Substitutions in a minibinder against an SCP2 domain-containing protein

The target was an SCP2 domain-containing protein from Actinomycetes. Its site combined nonpolar side chains from helices and strands with several polar and charged residues.

Target sequence: MKYASQEWLSRQTALQQTFAVRPGATARVQYRLTNAPGGGEIRYYADVRDGRAVEQQLGDDPAADGTMTASFGDSVAILRGELPPTTAFMEGRIKLAGDVAKLGKLMPLTQTAEYKRHLTQLCEETDFS

Starting binder, 63 residues: GEKVELPFEGGGRIKISLDEVLEYARKHGASEEVRRRVELLKRLVEERRKHRKDFPEEEEDDQ

All structures were computed, and every statement about binding is a prediction drawn from a modelled interface, not a measurement. Each mutant was built from and compared with the incumbent, the best design up to that point.

1. Per the model, I16L with V21E probably lowered affinity for the target. The substitutions reshaped a nonpolar side chain in the binder's second strand and put a charge in its first helix. Neither design could be placed reliably on the target, so contacts offered no explanation. The start remained the incumbent.

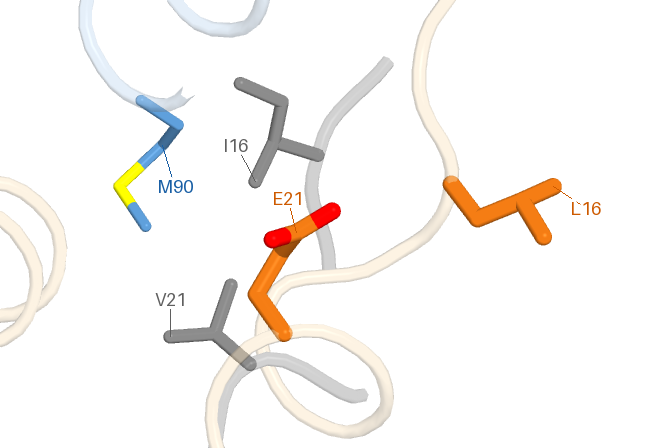
I16L and V21E near target Met90, with the old binder laid onto the new pose, old side chains gray, new ones orange and target residues blue. In every panel, a dashed line is a polar contact in that particular model; the discussion ignores those that don't recur across predictions.

2. For the E5Y, E9P and I16L mutant, predicted binding improved. A defined pose appeared, with binder Tyr5 against target Thr110 and Gln111 and making a backbone hydrogen bond to Thr110. Binder Pro9 met target Tyr31, Leu33 and Met68, while Leu16 met target Pro85, Thr86 and Phe89. Shedding two carboxylates may have suited this largely nonpolar surface, though no substitution was isolated. All three were carried forward.

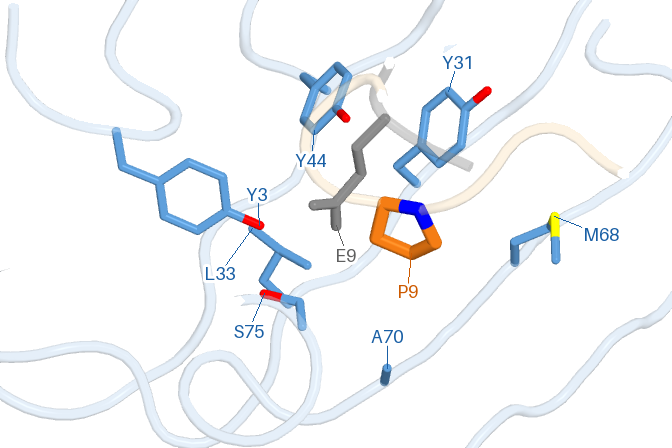
E9P among target Tyr31, Leu33, Tyr44 and Met68.

3. Y5Q with G10I was predicted to leave the binder about as able to bind the target. Gln5 gave up target Thr110 but hydrogen-bonded to the Gln111 backbone. In the binder's loop, Ile10 exchanged glycine's backbone bond to target Tyr44 for packing against Tyr31, Met68 and Leu79. The trades may have cancelled, and the incumbent stayed.

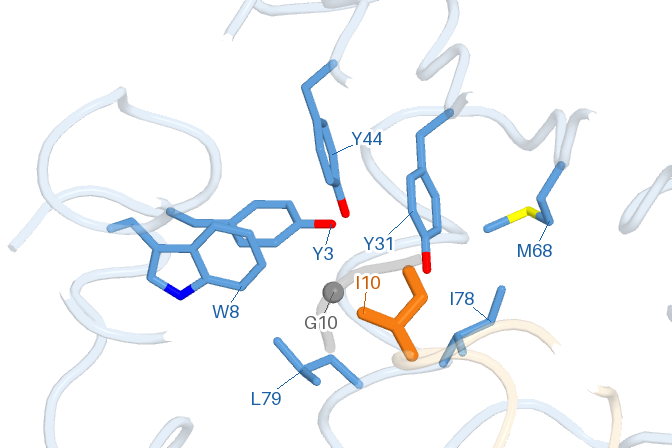
G10I near target Tyr31, Tyr44, Met68 and Leu79, with the old binder overlaid on the new pose.

4. Per the model, L40T with D54P, both in the second helix, probably did not alter affinity. The smaller Thr40 kept target Phe89 and Val100 but lost Leu96, which binder Leu6 picked up, perhaps compensating. Pro54 gave up only a glancing contact with target Pro108. Neither was kept.

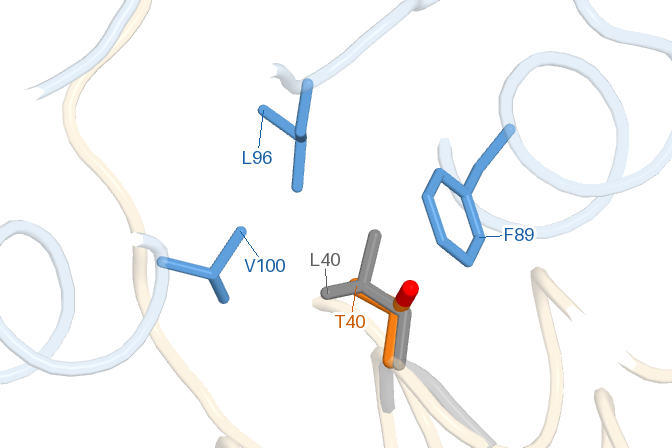
L40T beside target Phe89, Leu96 and Val100.

5. For the R13G and L41K mutant, predicted binding deteriorated sharply, and no reliable pose remained. Loop residue Arg13 had hydrogen-bonded to the backbone of target Thr110 and lain against Thr110, Tyr115 and Leu119, despite the like charge of Lys116 nearby. Binder Leu41 had only grazed target Phe89. A looser loop or a new charge in the second helix could have been responsible. Both were discarded.

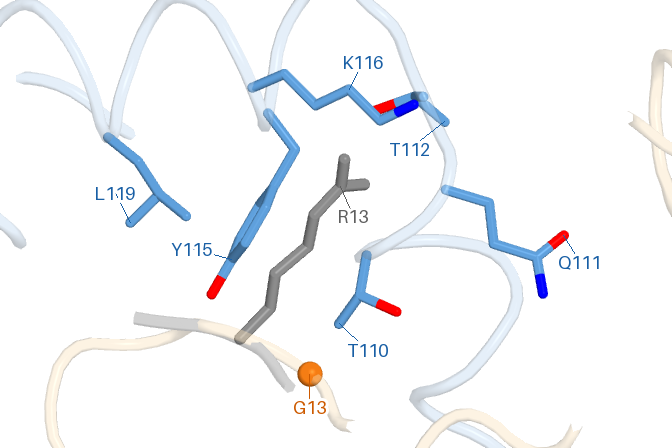
R13G near target Thr110, Tyr115, Lys116 and Leu119.

6. V21A with F55L was expected to leave the binder better able to bind. Ala21 retained valine's contact with target Met90. After the second helix, Phe55 had touched only target Pro108, whereas Leu55 also reached Met107 and Gln111. The broader packing or the helix-favoring alanine may have helped, and the pair entered the incumbent.

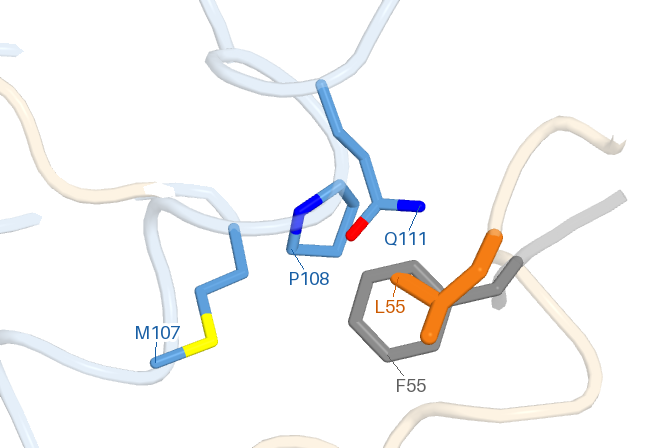
F55L beside target Met107, Pro108 and Gln111.

7. Per the model, P9W with L44Q probably lowered affinity. Trp9 reached more target residues than proline had, including Tyr44, Ala70 and Ile94, but the pose shifted and binder Tyr5 lost its bond to target Thr110. In the second helix, polar Gln44 kept target Val100 while losing Leu96 and Met107. Loop crowding or thinner helix packing could explain the result. The incumbent stood.

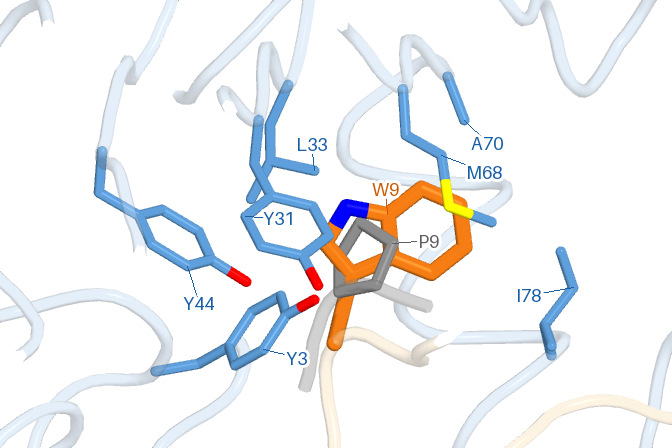
P9W among target Tyr31, Leu33, Tyr44, Met68 and Ala70.

8. For the Y5E and L44I mutant, modelled binding probably deteriorated. Glu5 preserved the backbone bond to target Thr110 but not the ring's packing there, and β-branched Ile44 no longer reached target Leu96. A new salt bridge from binder Asp61 to target Lys116 apparently did not compensate. Neither substitution was retained.

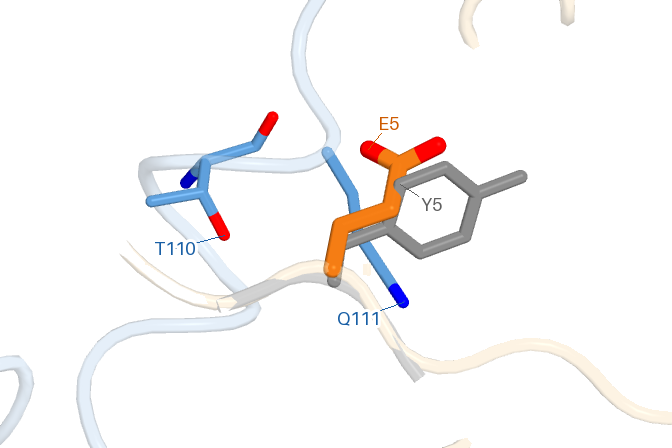
Y5E beside target Thr110 and Gln111.

9. E20K, V34I and L55F were predicted to leave the binder about as able to bind. In the first helix, Lys20 still touched target Thr86 but lacked glutamate's hydrogen bond. Ile34, like valine, only brushed target Met90. Phe55 lay on target Thr112 instead of Met107, Pro108 and Gln111. These contacts did not explain the level result, and the incumbent stayed.

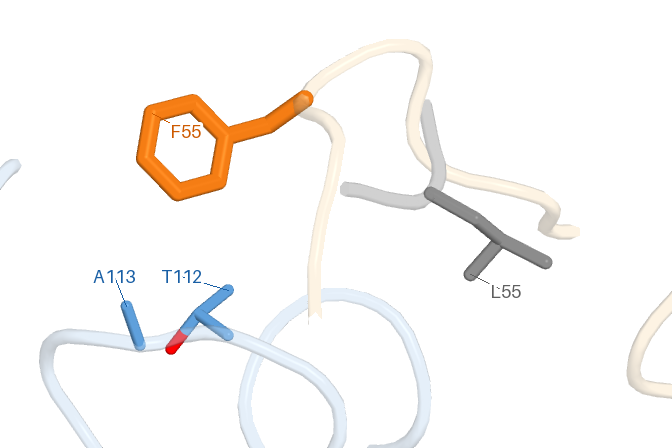
L55F near target Thr112 and Ala113, with the old binder overlaid on the new pose.

10. Per the model, G11A with L55F probably boosted affinity. Ala11 exchanged glycine's backbone bond to target Tyr115 for one to Gln12 and nestled against Gln12 and Leu122. This time Phe55 kept leucine's partners, which suggested, without proving, that the loop's added methyl group mattered more. Both were carried forward.

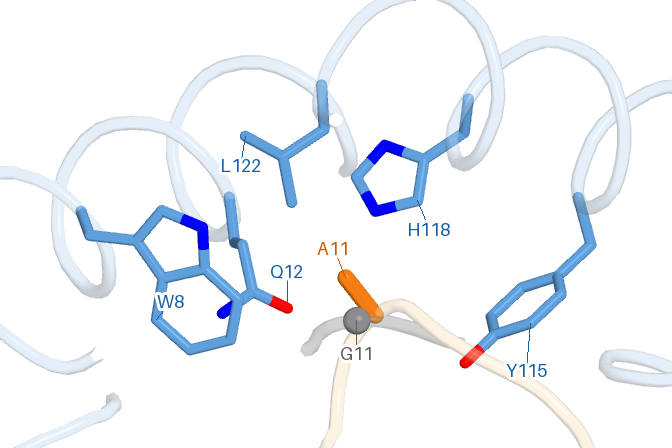
G11A among target Gln12, Tyr115 and Leu122.

11. For the P9S and R43N mutant, predicted binding persisted essentially unchanged. In this incumbent, Pro9 lay against target Tyr3, Ser75 and Leu79, with a backbone bond to Tyr44. Ser9 kept target Leu79 and hydrogen-bonded to both tyrosines, perhaps offsetting lost packing. The shorter Asn43 let go of target Val100. Neither was adopted.

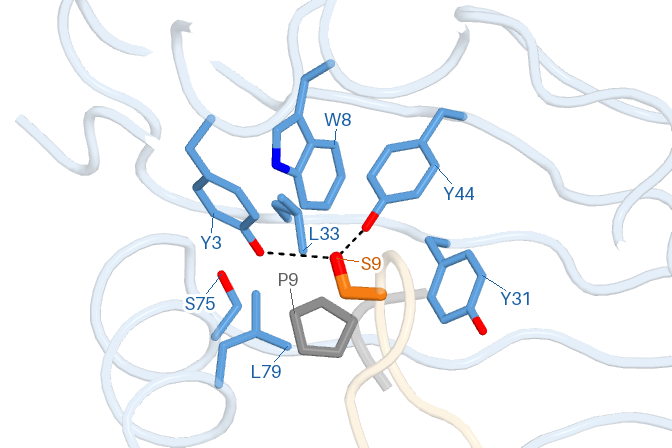
P9S among target Tyr3, Tyr44, Ser75 and Leu79.

12. R13S with R48Y was expected to leave the binder about as able to bind. Ser13 touched target Thr110 without arginine's hydrogen bond, but also removed a positive charge beside target Lys116. Tyr48 kept target Met107 and traded a hydrogen bond to Gln111 for contact with Pro108. The incumbent stayed, although its Arg13 appeared replaceable in this pairing.

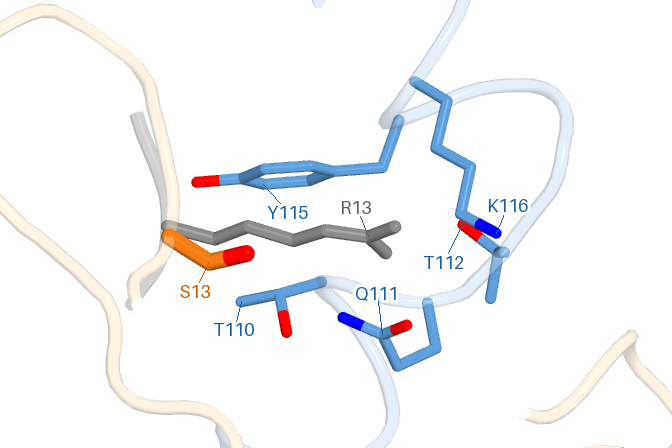
R13S near target Thr110, Tyr115 and Lys116.

13. Per the model, P7N, A11I and K15M together probably lowered affinity. Asn7 gained a hydrogen bond to target Tyr115 but lost proline's backbone bond to Tyr31 and packing against Leu106. Ile11 left target Gln12 and Leu122 for Ser75 and Leu79, while Met15 stayed as peripheral as lysine. Added bulk and lost rigidity may have distorted the loop. All were dropped.

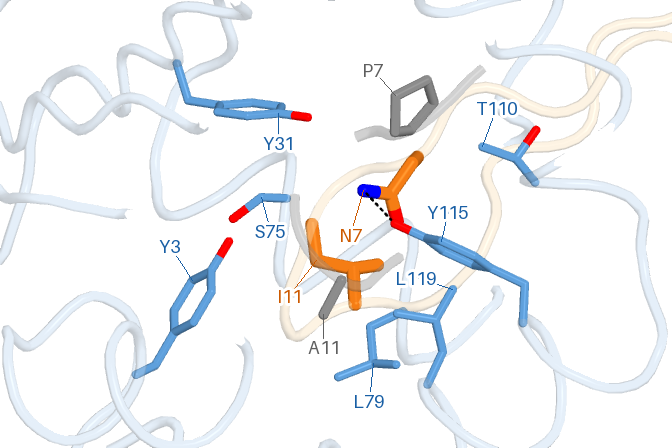
P7N and A11I with target Tyr31, Ser75, Leu79, Thr110 and Tyr115.

14. For the K15P and P56E mutant, modelled binding probably held steady. Pro15 rested on target Pro85, which lysine had only skimmed, and binder position 56 made no lasting contact either way. Both positions seemed tolerant, and the incumbent was unchanged.

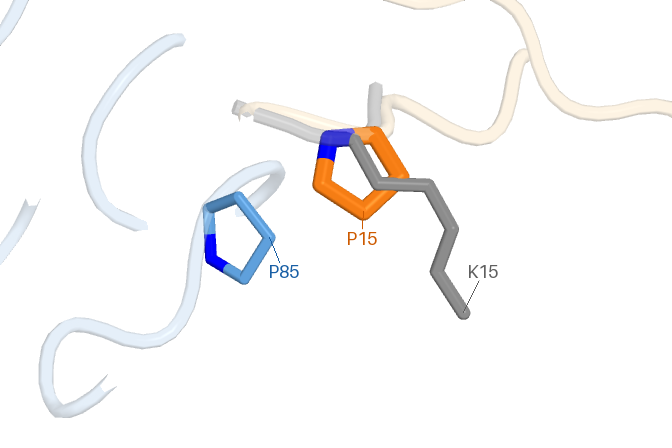
K15P beside target Pro85.

15. A11G with D54E was predicted to leave the binder less able to bind. Gly11 made only faint contacts where alanine had engaged target Gln12 and Leu122, and Glu54 lost a marginal contact with target Pro108. This agreed with mutant 10 on the methyl group, though again without isolating it. Neither was kept.

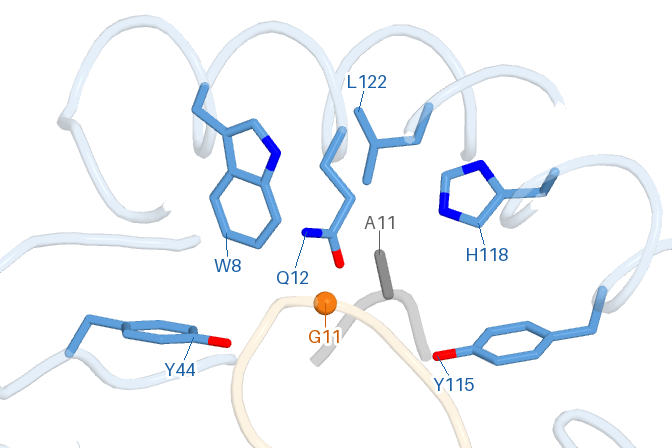
A11G among target Trp8, Gln12, Tyr115 and Leu122.

16. Per the model, Y5A with L44W probably boosted affinity. In this incumbent, Leu44 touched only target Val100, whereas the broad indole of Trp44 spanned Leu96, Val100 and Met107. Ala5 kept target Gln111 but lost both the bond and the packing with Thr110. Fuller coverage of the nonpolar patch plausibly outweighed that loss. Both were carried forward.

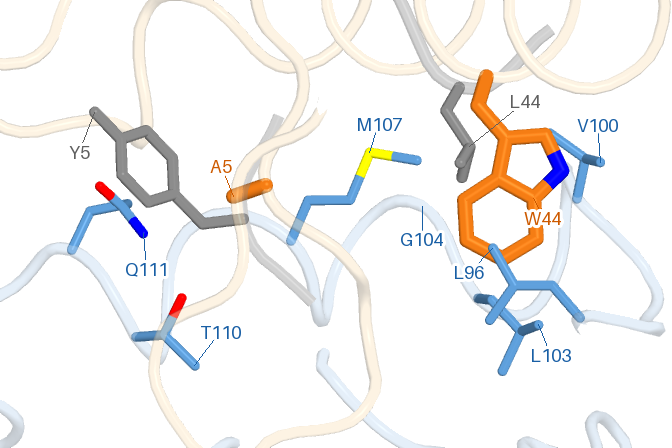
L44W and Y5A with target Leu96, Val100, Met107, Thr110 and Gln111.

Mutant 16 was the best overall, with a confidently modelled interface and predicted binding far better than the start's. Its net substitutions were E5A, E9P, G11A, I16L, V21A and L44W.

Final sequence: GEKVALPFPGAGRIKLSLDEALEYARKHGASEEVRRRVELLKRWVEERRKHRKDFPEEEEDDQ

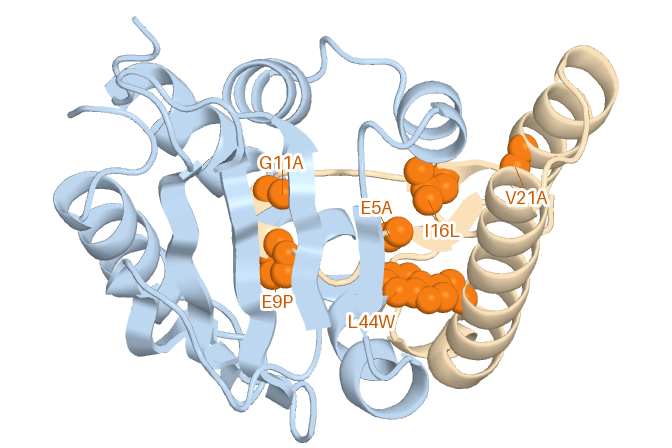
The final complex, with the target pale blue, the binder pale orange and side chains that differ from the start as orange spheres.

The predictions favored a compact, mostly nonpolar binder loop, with proline at 7, proline or serine at 9 and alanine at 11. In the final model, Pro7 met target Leu103, Leu106 and Met107, and the never-varied Phe8 lay among target Val29, Tyr31, Met68 and Leu96. The loop's exact partners were uncertain, since binder Ala11 now faced target Tyr31 and Met68, and Pro9 bonded to target Tyr115.

Elsewhere, the favored designs placed a large hydrophobe at binder position 44 over target Leu96, Val100 and Met107, and leucine or phenylalanine at 55 against target Pro108. Binder Leu16 covered target Pro85 and Phe89, and a small Ala21 sufficed beside target Met90. The predictions argued against bulky loop residues such as Trp9 and Ile11, glycine at 11 or 13, glutamine or isoleucine at 44, and new charges at 5, 21 or 41, although each was tested only alongside other substitutions.